Designing a minibinder against a Brevibacillus PqqD protein

A tryptophan sits in a loop near the end of our target, a PqqD family protein from Brevibacillus. It shares the binding site with greasy side chains from neighbouring helices and strands, interspersed with polar ones.

Target: MRIFTKKQHRNLLTMRPILAKRITLEKTEEGISTVIIPRDSWLERLSVRYLRQPAVFRIKLDTLGSYVITRCTGAHTVAEIADEIRHEFGEQAEPVLPRLSQFLQMIDSNQWVTWREHE

Starting binder, 68 residues in two helices: DPEEFELELDEDMLEALKNFQDQAKEKLEEVRKRGDEDDEEEEEILEFMIQYYEFQYNRFLKILRKQL

Here is the predicted structure of the unmutated complex.
Amino acid sequence: MRIFTKKQHRNLLTMRPILAKRITLEKTEEGISTVIIPRDSWLERLSVRYLRQPAVFRIKLDTLGSYVITRCTGAHTVAEIADEIRHEFGEQAEPVLPRLSQFLQMIDSNQWVTWREHE
Amino acid sequence: DPEEFELELDEDMLEALKNFQDQAKEKLEEVRKRGDEDDEEEEEILEFMIQYYEFQYNRFLKILRKQL
């Protein structure tokens, strides 16, 4: 959890989340995203080949999670994403920064994103 | 609607992991019924898989609950 440690003095708001290359998103017309995670570890490959299980995990996000994850392209800082959430959802999304931070911590801890510093 | 603004607990994913574990348990029972001496490695692998699915279930459950 590189960006969320107590020893990290960088400002989260200026960082840019980038969806990890191995992660794929499937989107509906309603804007809901499903996160597709390949099952690449040794045991997971056995699960797929020997037990004939599906090759990916599929995790459906809610509206706010879908909105955020589609903006994890490296083009947007956390501050910019927060402002976009406020514009799109208004008071229903408040408190934006705590909720966004918690979501970003969750996807970072699962290695769904990497980070780039603001230039 | 509060459900639109929070990550839901993904029942489909949690159910899938439970089904994966049950499938592995059924396979382990089949292997044990055969009773072949060569099945020891297969039994160990299946036991690891069963534990792995339970670990993943608990991991995803905790992650999804943090969104709430």
């Amino acid at each position: 959890m590189r960006i969320f440690t107590k020893k990290q003095h960088r400002n989260l708001l200026t960082m840019r989340p980038i969806l990890a290359k191995r992660i794929t998103l499937e989107k509906t017309e309603e804007g809901i995203s499903t996160v597709i995670i390949p099952r690449d570890s040794w045991l997971e490959r056995l699960s797929v080949r020997y037990l004939r299980q599906p090759a990916v995990f599929r995790i459906k996000l809610d509206t706010l999670g879908s909105y955020v994850i589609t903006r994890c392209t490296g083009a947007h800082t956390v501050a910019e994403i927060a402002d976009e959430i406020r514009h799109e959802f208004g008071e229903q999304a408040e408190p934006v920064l705590p909720r966004l931070s918690q979501f970003l911590q969750m996807i970072d801890s699962n290695q769904w994103v990497t980070w780039r510093e603001h230039e | 609607d509060p459900e639109e603004f929070e990550l839901e607990l993904d029942e489909d994913m949690l159910e899938a992991l439970k089904n994966f574990q049950d499938q592995a348990k059924e396979k382990l029972e089949e292997v044990r019924k055969r009773g072949d001496e060569d099945d020891e490695e297969e039994e160990e692998i299946l036991e690891f898989m069963i534990q792995y699915y339970e670990f993943q279930y608990n991991r995803f459950l905790k992650i999804l609950r943090k969104q709430l």

Every structure, gain, loss and tie described here was computed, not measured. Mutations were always in the binder, and each mutant was compared with its parent, the best design so far.

1. The first mutant combined Glu4Lys, Leu7Ser, Lys27Pro and Glu42Tyr. Glu4 and Leu7 had only grazed the target, while Lys27 lay against its Tyr50 and Leu51, and Glu42 hydrogen-bonded to that tyrosine. The mutant was predicted to bind far worse, with no reliable placement. Proline may have disrupted the first helix, though no mutation was tested alone.

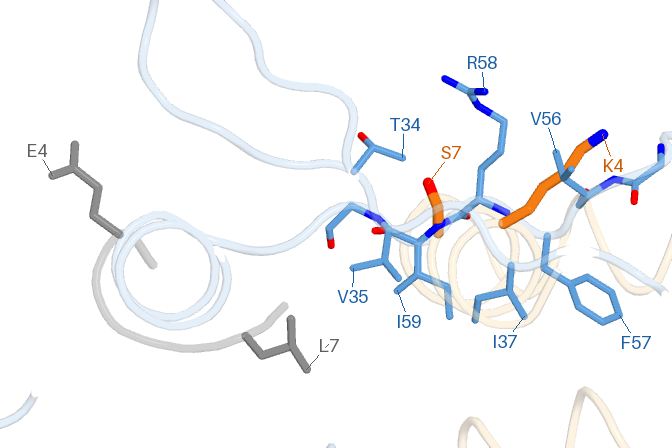
Glu4Lys and Leu7Ser on the parent's pose near target Phe57 to Lys60, with old side chains gray, new ones orange and target residues blue. Dashes in these pictures mark polar contacts in a single prediction; the text counts only contacts that most of the models share.

2. Phe5Gln and Ile63Leu changed a ring that brushed target Leu64 and a side chain resting on target Met106 and Asn110. Predicted affinity dropped sharply. No convincing complex emerged, leaving no contacts to explain why.

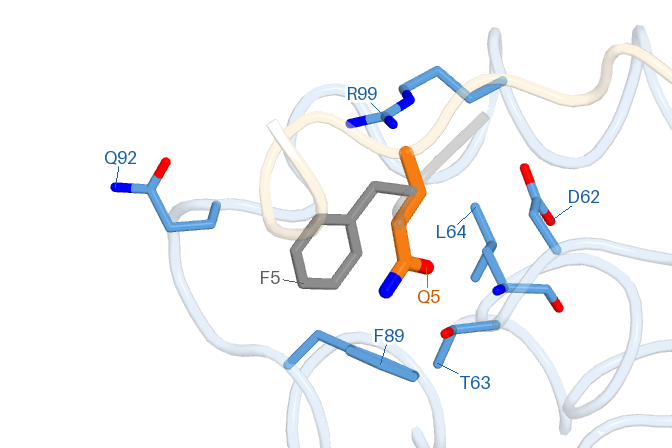
Phe5Gln near target Asp62, Leu64 and Arg99.

3. Glu42Tyr again replaced the partner of target Tyr50, while Gln67Phe replaced a glutamine skimming target Phe103. Modelled binding deteriorated badly, and the pose was uncertain. Both mutants carrying Glu42Tyr had fared poorly, making it a suspect without proving the case.

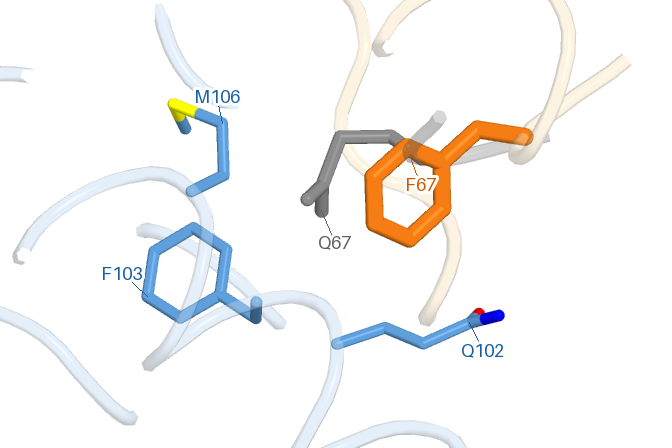
Gln67Phe near target Gln102, Phe103 and Met106.

4. Asp12Ser changed a residue with no lasting contact, and Gln67Leu revisited the glutamine beside target Phe103. This looked like a far better binder in the predictions and became the parent. Leu67 settled against target Gln105 and Met106, its backbone bonding to Gln102. The binder shifted, and its Leu7 formed backbone hydrogen bonds with target Arg58 and Lys60. Leucine plausibly suited the greasy methionine, although Ser12, still out of contact, may have contributed.

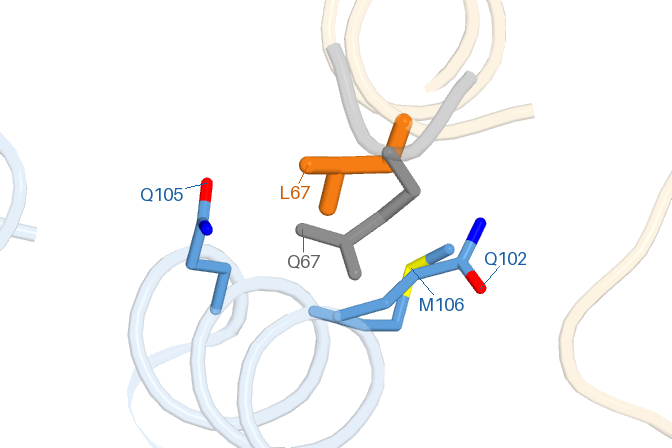
Gln67Leu by target Gln102, Gln105 and Met106, with the old binder laid onto the new pose.

5. Next came Glu6Gly, Phe20Thr, Ile45Met and Tyr52Asp. Glu6 had bonded to target Thr34, Phe20 had nestled among Arg39, Gln53, Pro54 and Phe57, Ile45 had grazed Leu46, and Tyr52 had covered Leu43 and Glu44. Predicted binding went down. Thr20 made hydrogen bonds but lost target Pro54 and Phe57, while Met45 gained contact with Leu46 and Tyr50. Removing two aromatic rings probably cost more than these additions returned.

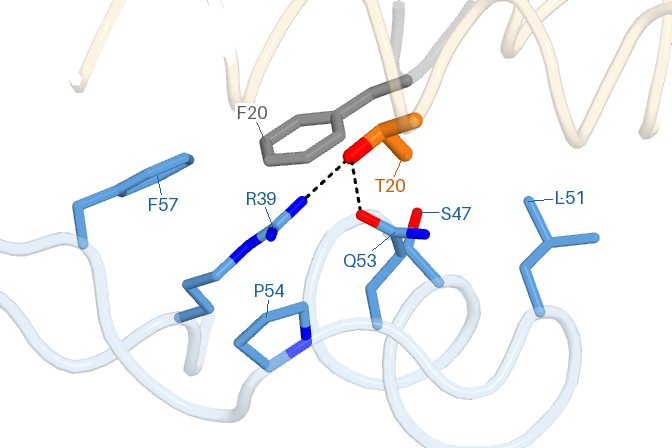
Phe20Thr among target Arg39, Gln53, Pro54 and Phe57.

6. Phe5Ile, Leu9Met, Phe20Asn and Tyr52Lys altered the same two rings, the lightly engaged Phe5, and Leu9, which touched target Ile59, Met106 and Trp112. Computed affinity fell steeply, with no dependable pose. Polar replacements at binder positions 20 and 52 again seemed likely culprits.

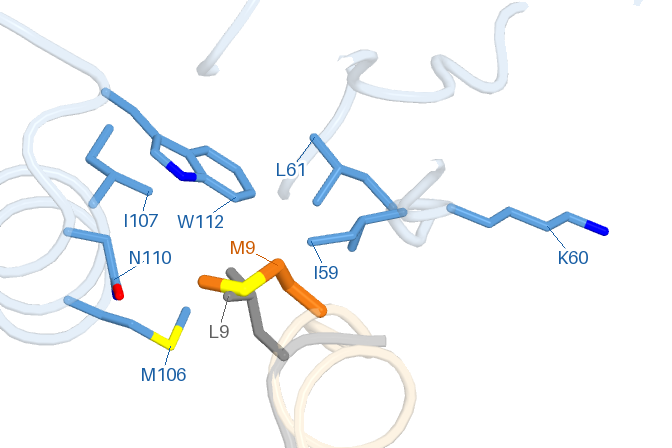
Leu9Met near target Ile59, Met106 and Trp112.

7. Asp1Ser changed the binder's free tip, and Phe60Trp enlarged a ring leaning on target Asn110. The mutant was predicted to bind worse. Trp60 reached target Ile59 and Trp112 as well, but the binder moved and its Leu7 lost both backbone bonds. Here, the extra contact apparently did not pay for the rearrangement.

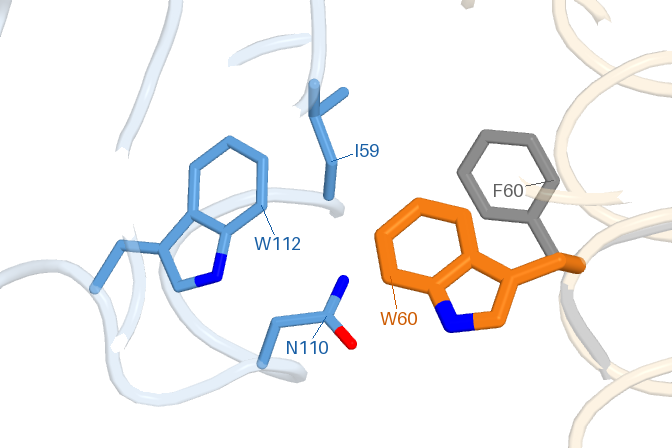
Phe60Trp by target Ile59, Asn110 and Trp112, with the old binder laid onto the new pose.

8. This mutant carried Phe5Pro, Leu7Ser, Asp36Leu and Phe48Leu. Phe5 had brushed target Pro54, Leu7 had gripped the Phe57 to Lys60 strand, Asp36 had touched nothing consistently, and Phe48 had rested on Leu43. Predicted affinity decreased greatly. Pro5, Ser7 and Leu36 made no stable contact, and Leu48 hardly reached target Leu43. Shrinking the hydrophobic side chains likely loosened the interface.

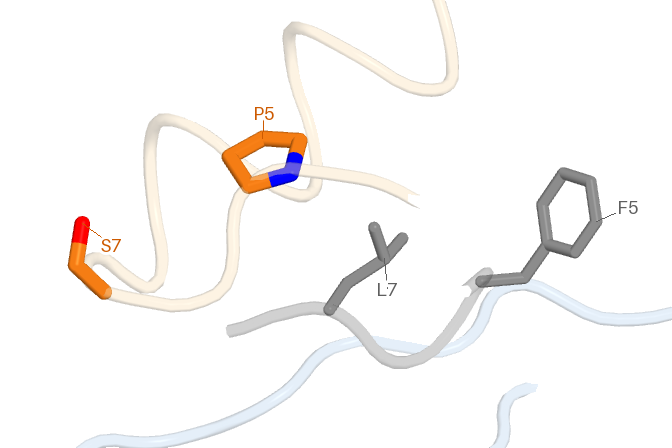
Leu7Ser and Phe5Pro, with the old binder laid onto the new pose and no target residue close enough to draw.

9. Glu6Ala, Leu7Phe, Leu9Val and Leu67Met changed the residues touching target Thr34, Phe57, Trp112 and Gln105, respectively. Modelled binding deteriorated. Phe7 moved to target Leu64, Gly65, Arg99 and Phe103, while Val9 and Met67 stayed on Met106. Losing the Thr34 bond and strand pairing may have outweighed the new packing.

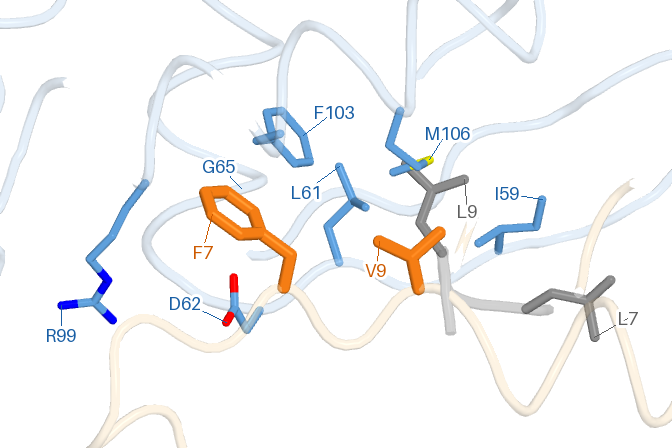
Leu7Phe and Leu9Val near target Ile59, Phe103 and Met106, with the old binder laid onto the new pose.

10. Leu7Glu, Gln23Leu, Ala24Val and Phe48Tyr altered the strand-pairing leucine, a hydrogen bond to target Gln53, a faint touch on Leu51 and the ring on Leu43. Computationally, this looked like a far worse binder, without a credible pose. A charge beside target Phe57 may have been unwelcome.

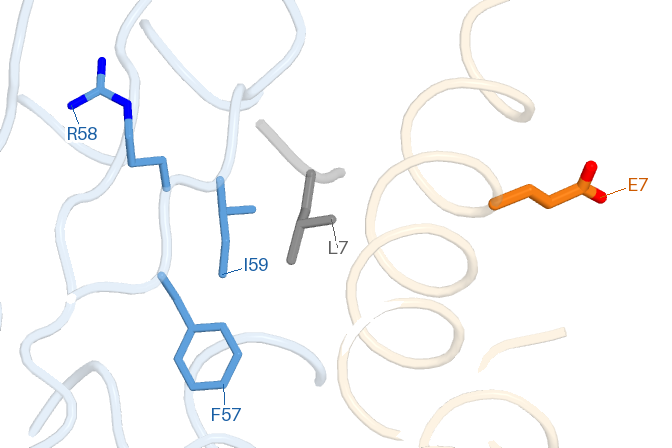
Leu7Glu on the parent's pose beside target Phe57, Arg58 and Ile59.

11. Phe5Pro and Arg59Tyr replaced a ring grazing target Pro54 and Arg58, and an arginine bonded to the backbone of target Ser109. Predicted binding was far down. Both new residues kept those contacts, and the loss of binder Glu6's bond to target Thr34 hardly explained so large a drop.

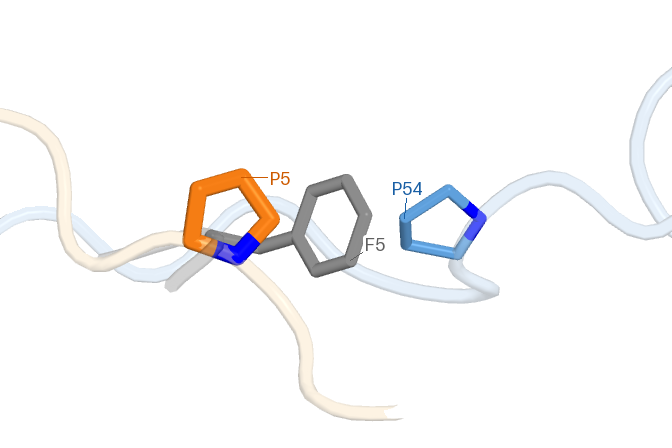
Phe5Pro beside target Pro54.

12. Phe5Pro, Glu6Ala, Leu7Ala and Leu9Val trimmed the stretch running past target Pro54, Thr34, Phe57 and Trp112. Computed affinity fell heavily. Pro5 and Ala6 had no stable partners, Ala7 lost the strand pairing, and Val9 kept only target Ile59. Too little side chain probably remained to anchor this end.

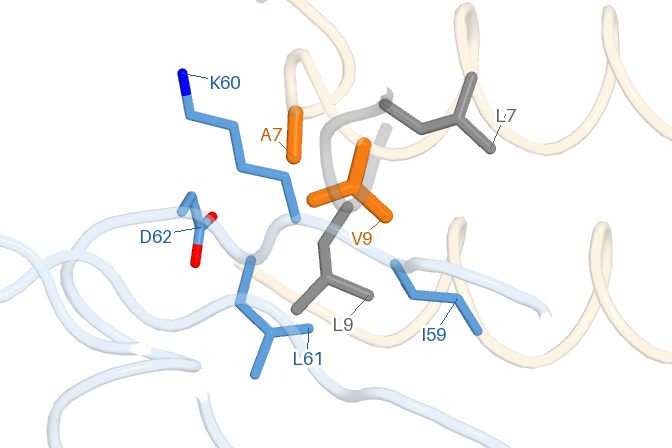
Leu9Val and Leu7Ala near target Ile59 to Asp62, with the old binder laid onto the new pose.

13. Asp1Ser and Phe60Trp returned alongside Glu8Ile and Asp10Ala. Asp1 and Asp10 had lacked steady partners, Glu8 had skimmed target Ile59 and Lys60, and Phe60 had leaned on Asn110. The mutant was predicted to bind better and became the parent. Trp60 met target Met106, Asn110 and Trp112, Ile8 touched Asp62, and Ala10 grazed Met106. The strand pairing disappeared, but binder Phe5 found target Leu64, Gly65 and Val68. Only Glu8Ile and Asp10Ala distinguished this from mutant 7, so shedding one or both charges probably helped the helix settle against greasy surface.

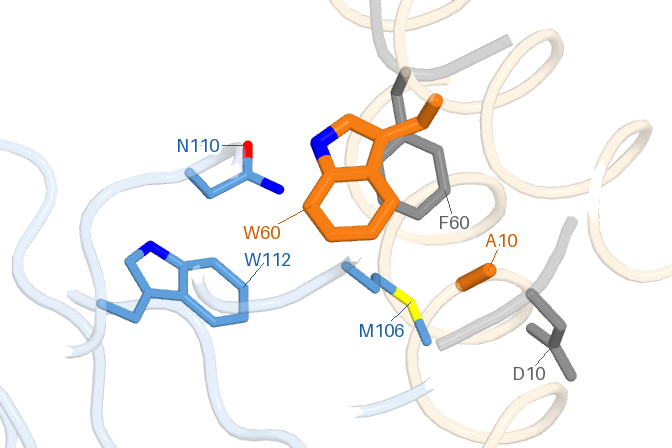
Phe60Trp and Asp10Ala near target Met106, Asn110 and Trp112.

14. Phe5Pro, Leu9Val and Arg59Tyr now met a different pose. Phe5 lay against target Leu64, Gly65, Val68, Arg99 and Phe103, Leu9 against Ile59, Phe103, Met106 and Trp112, and Arg59 bonded to Asn110. Predicted affinity increased, and all three were carried forward. Pro5 retained target Leu64, Gly65 and Phe103, Val9 lost only Phe103, and Tyr59 added packing to the Asn110 bond. Binder Glu3 gained a bond to the target's Thr63 backbone. Each mutation had appeared in losing mutants, so the new setting likely mattered.

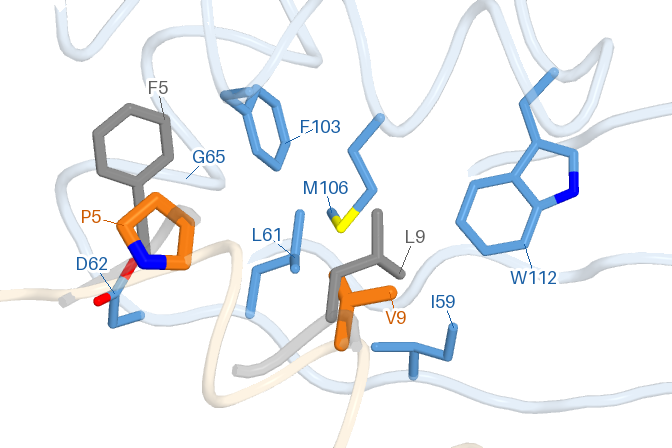
Phe5Pro and Leu9Val near target Ile59, Phe103, Met106 and Trp112.

15. Glu4Asp and Glu6Pro changed a residue whose backbone bonded to target Asp62, and another that bonded to Gln102 and the Phe103 backbone. Modelled binding deteriorated severely. Asp4 merely brushed target Arg99, Pro6 touched Leu64 and Arg99, and those hydrogen bonds vanished. Proline could not replace glutamate's polar contacts and may also have distorted the helix.

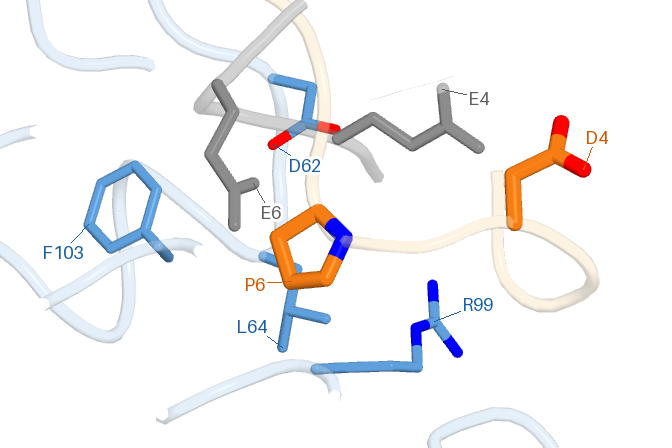
Glu6Pro and Glu4Asp near target Asp62, Leu64, Arg99 and Phe103, with the old binder laid onto the new pose.

16. Ser12Ile, Leu17Val and Gln23His changed the partners of target Ile59, Phe57 and Gln53, respectively. In the predictions this looked neither better nor worse, so the parent stayed. Ile12 kept its contact, Val17 withdrew somewhat, and His23 traded the Gln53 bond for contact with target Leu51. These changes were perhaps minor, or cancelled out.

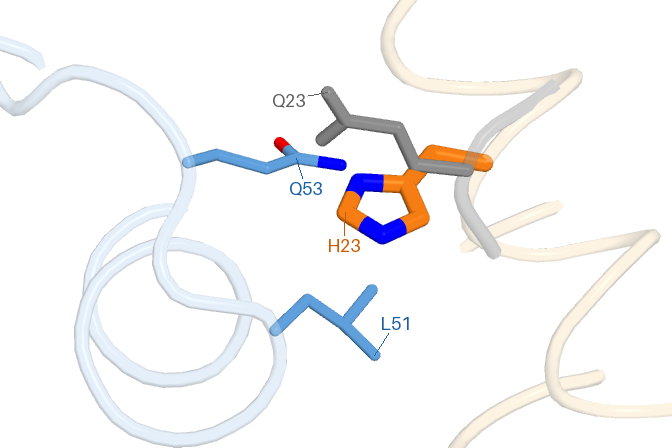
Gln23His beside target Leu51 and Gln53.

Mutant 14 was the best overall, predicted to bind far better than the start, with a confidently modelled interface. It carried Asp1Ser, Phe5Pro, Glu8Ile, Leu9Val, Asp10Ala, Asp12Ser, Arg59Tyr, Phe60Trp and Gln67Leu.

Final sequence: SPEEPELIVAESMLEALKNFQDQAKEKLEEVRKRGDEDDEEEEEILEFMIQYYEFQYNYWLKILRKLL

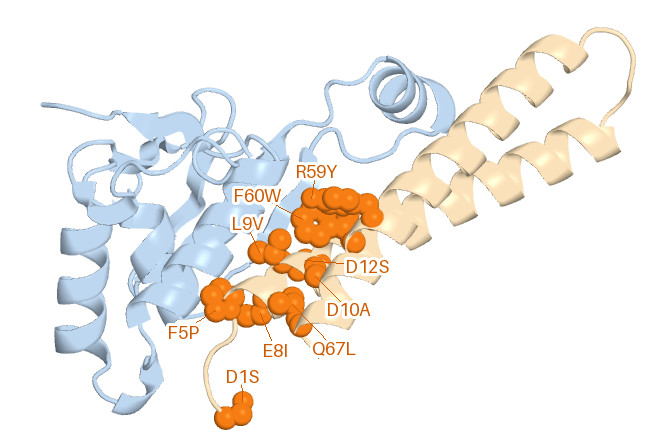
The final complex, with the target pale blue, the binder pale orange and side chains changed from the start as orange spheres.

So what did this target want? The predictions favored hydrophobic cover for its Ile59, Met106 and Trp112, supplied jointly by binder Val9, Met13 and Trp60. They favored aromatics at binder positions 20, against target Pro54 and Phe57, and 48 and 52, against Leu43. Leucine at binder position 67 accompanied the largest step, though it was not among the final design's steady contacts.

Around that core, the predictions favored binder Glu6 bonding to target Gln102, Tyr59 against Asn110, and uncharged residues at binder positions 8 and 10. Pro5 suited only the later pose, beside target Leu64 and Phe103. They disfavored combinations that made binder positions 20 and 52 polar, removed Glu6, or stripped several side chains from the first helix at once. Since mutations always came in groups, these individual preferences remained inferences.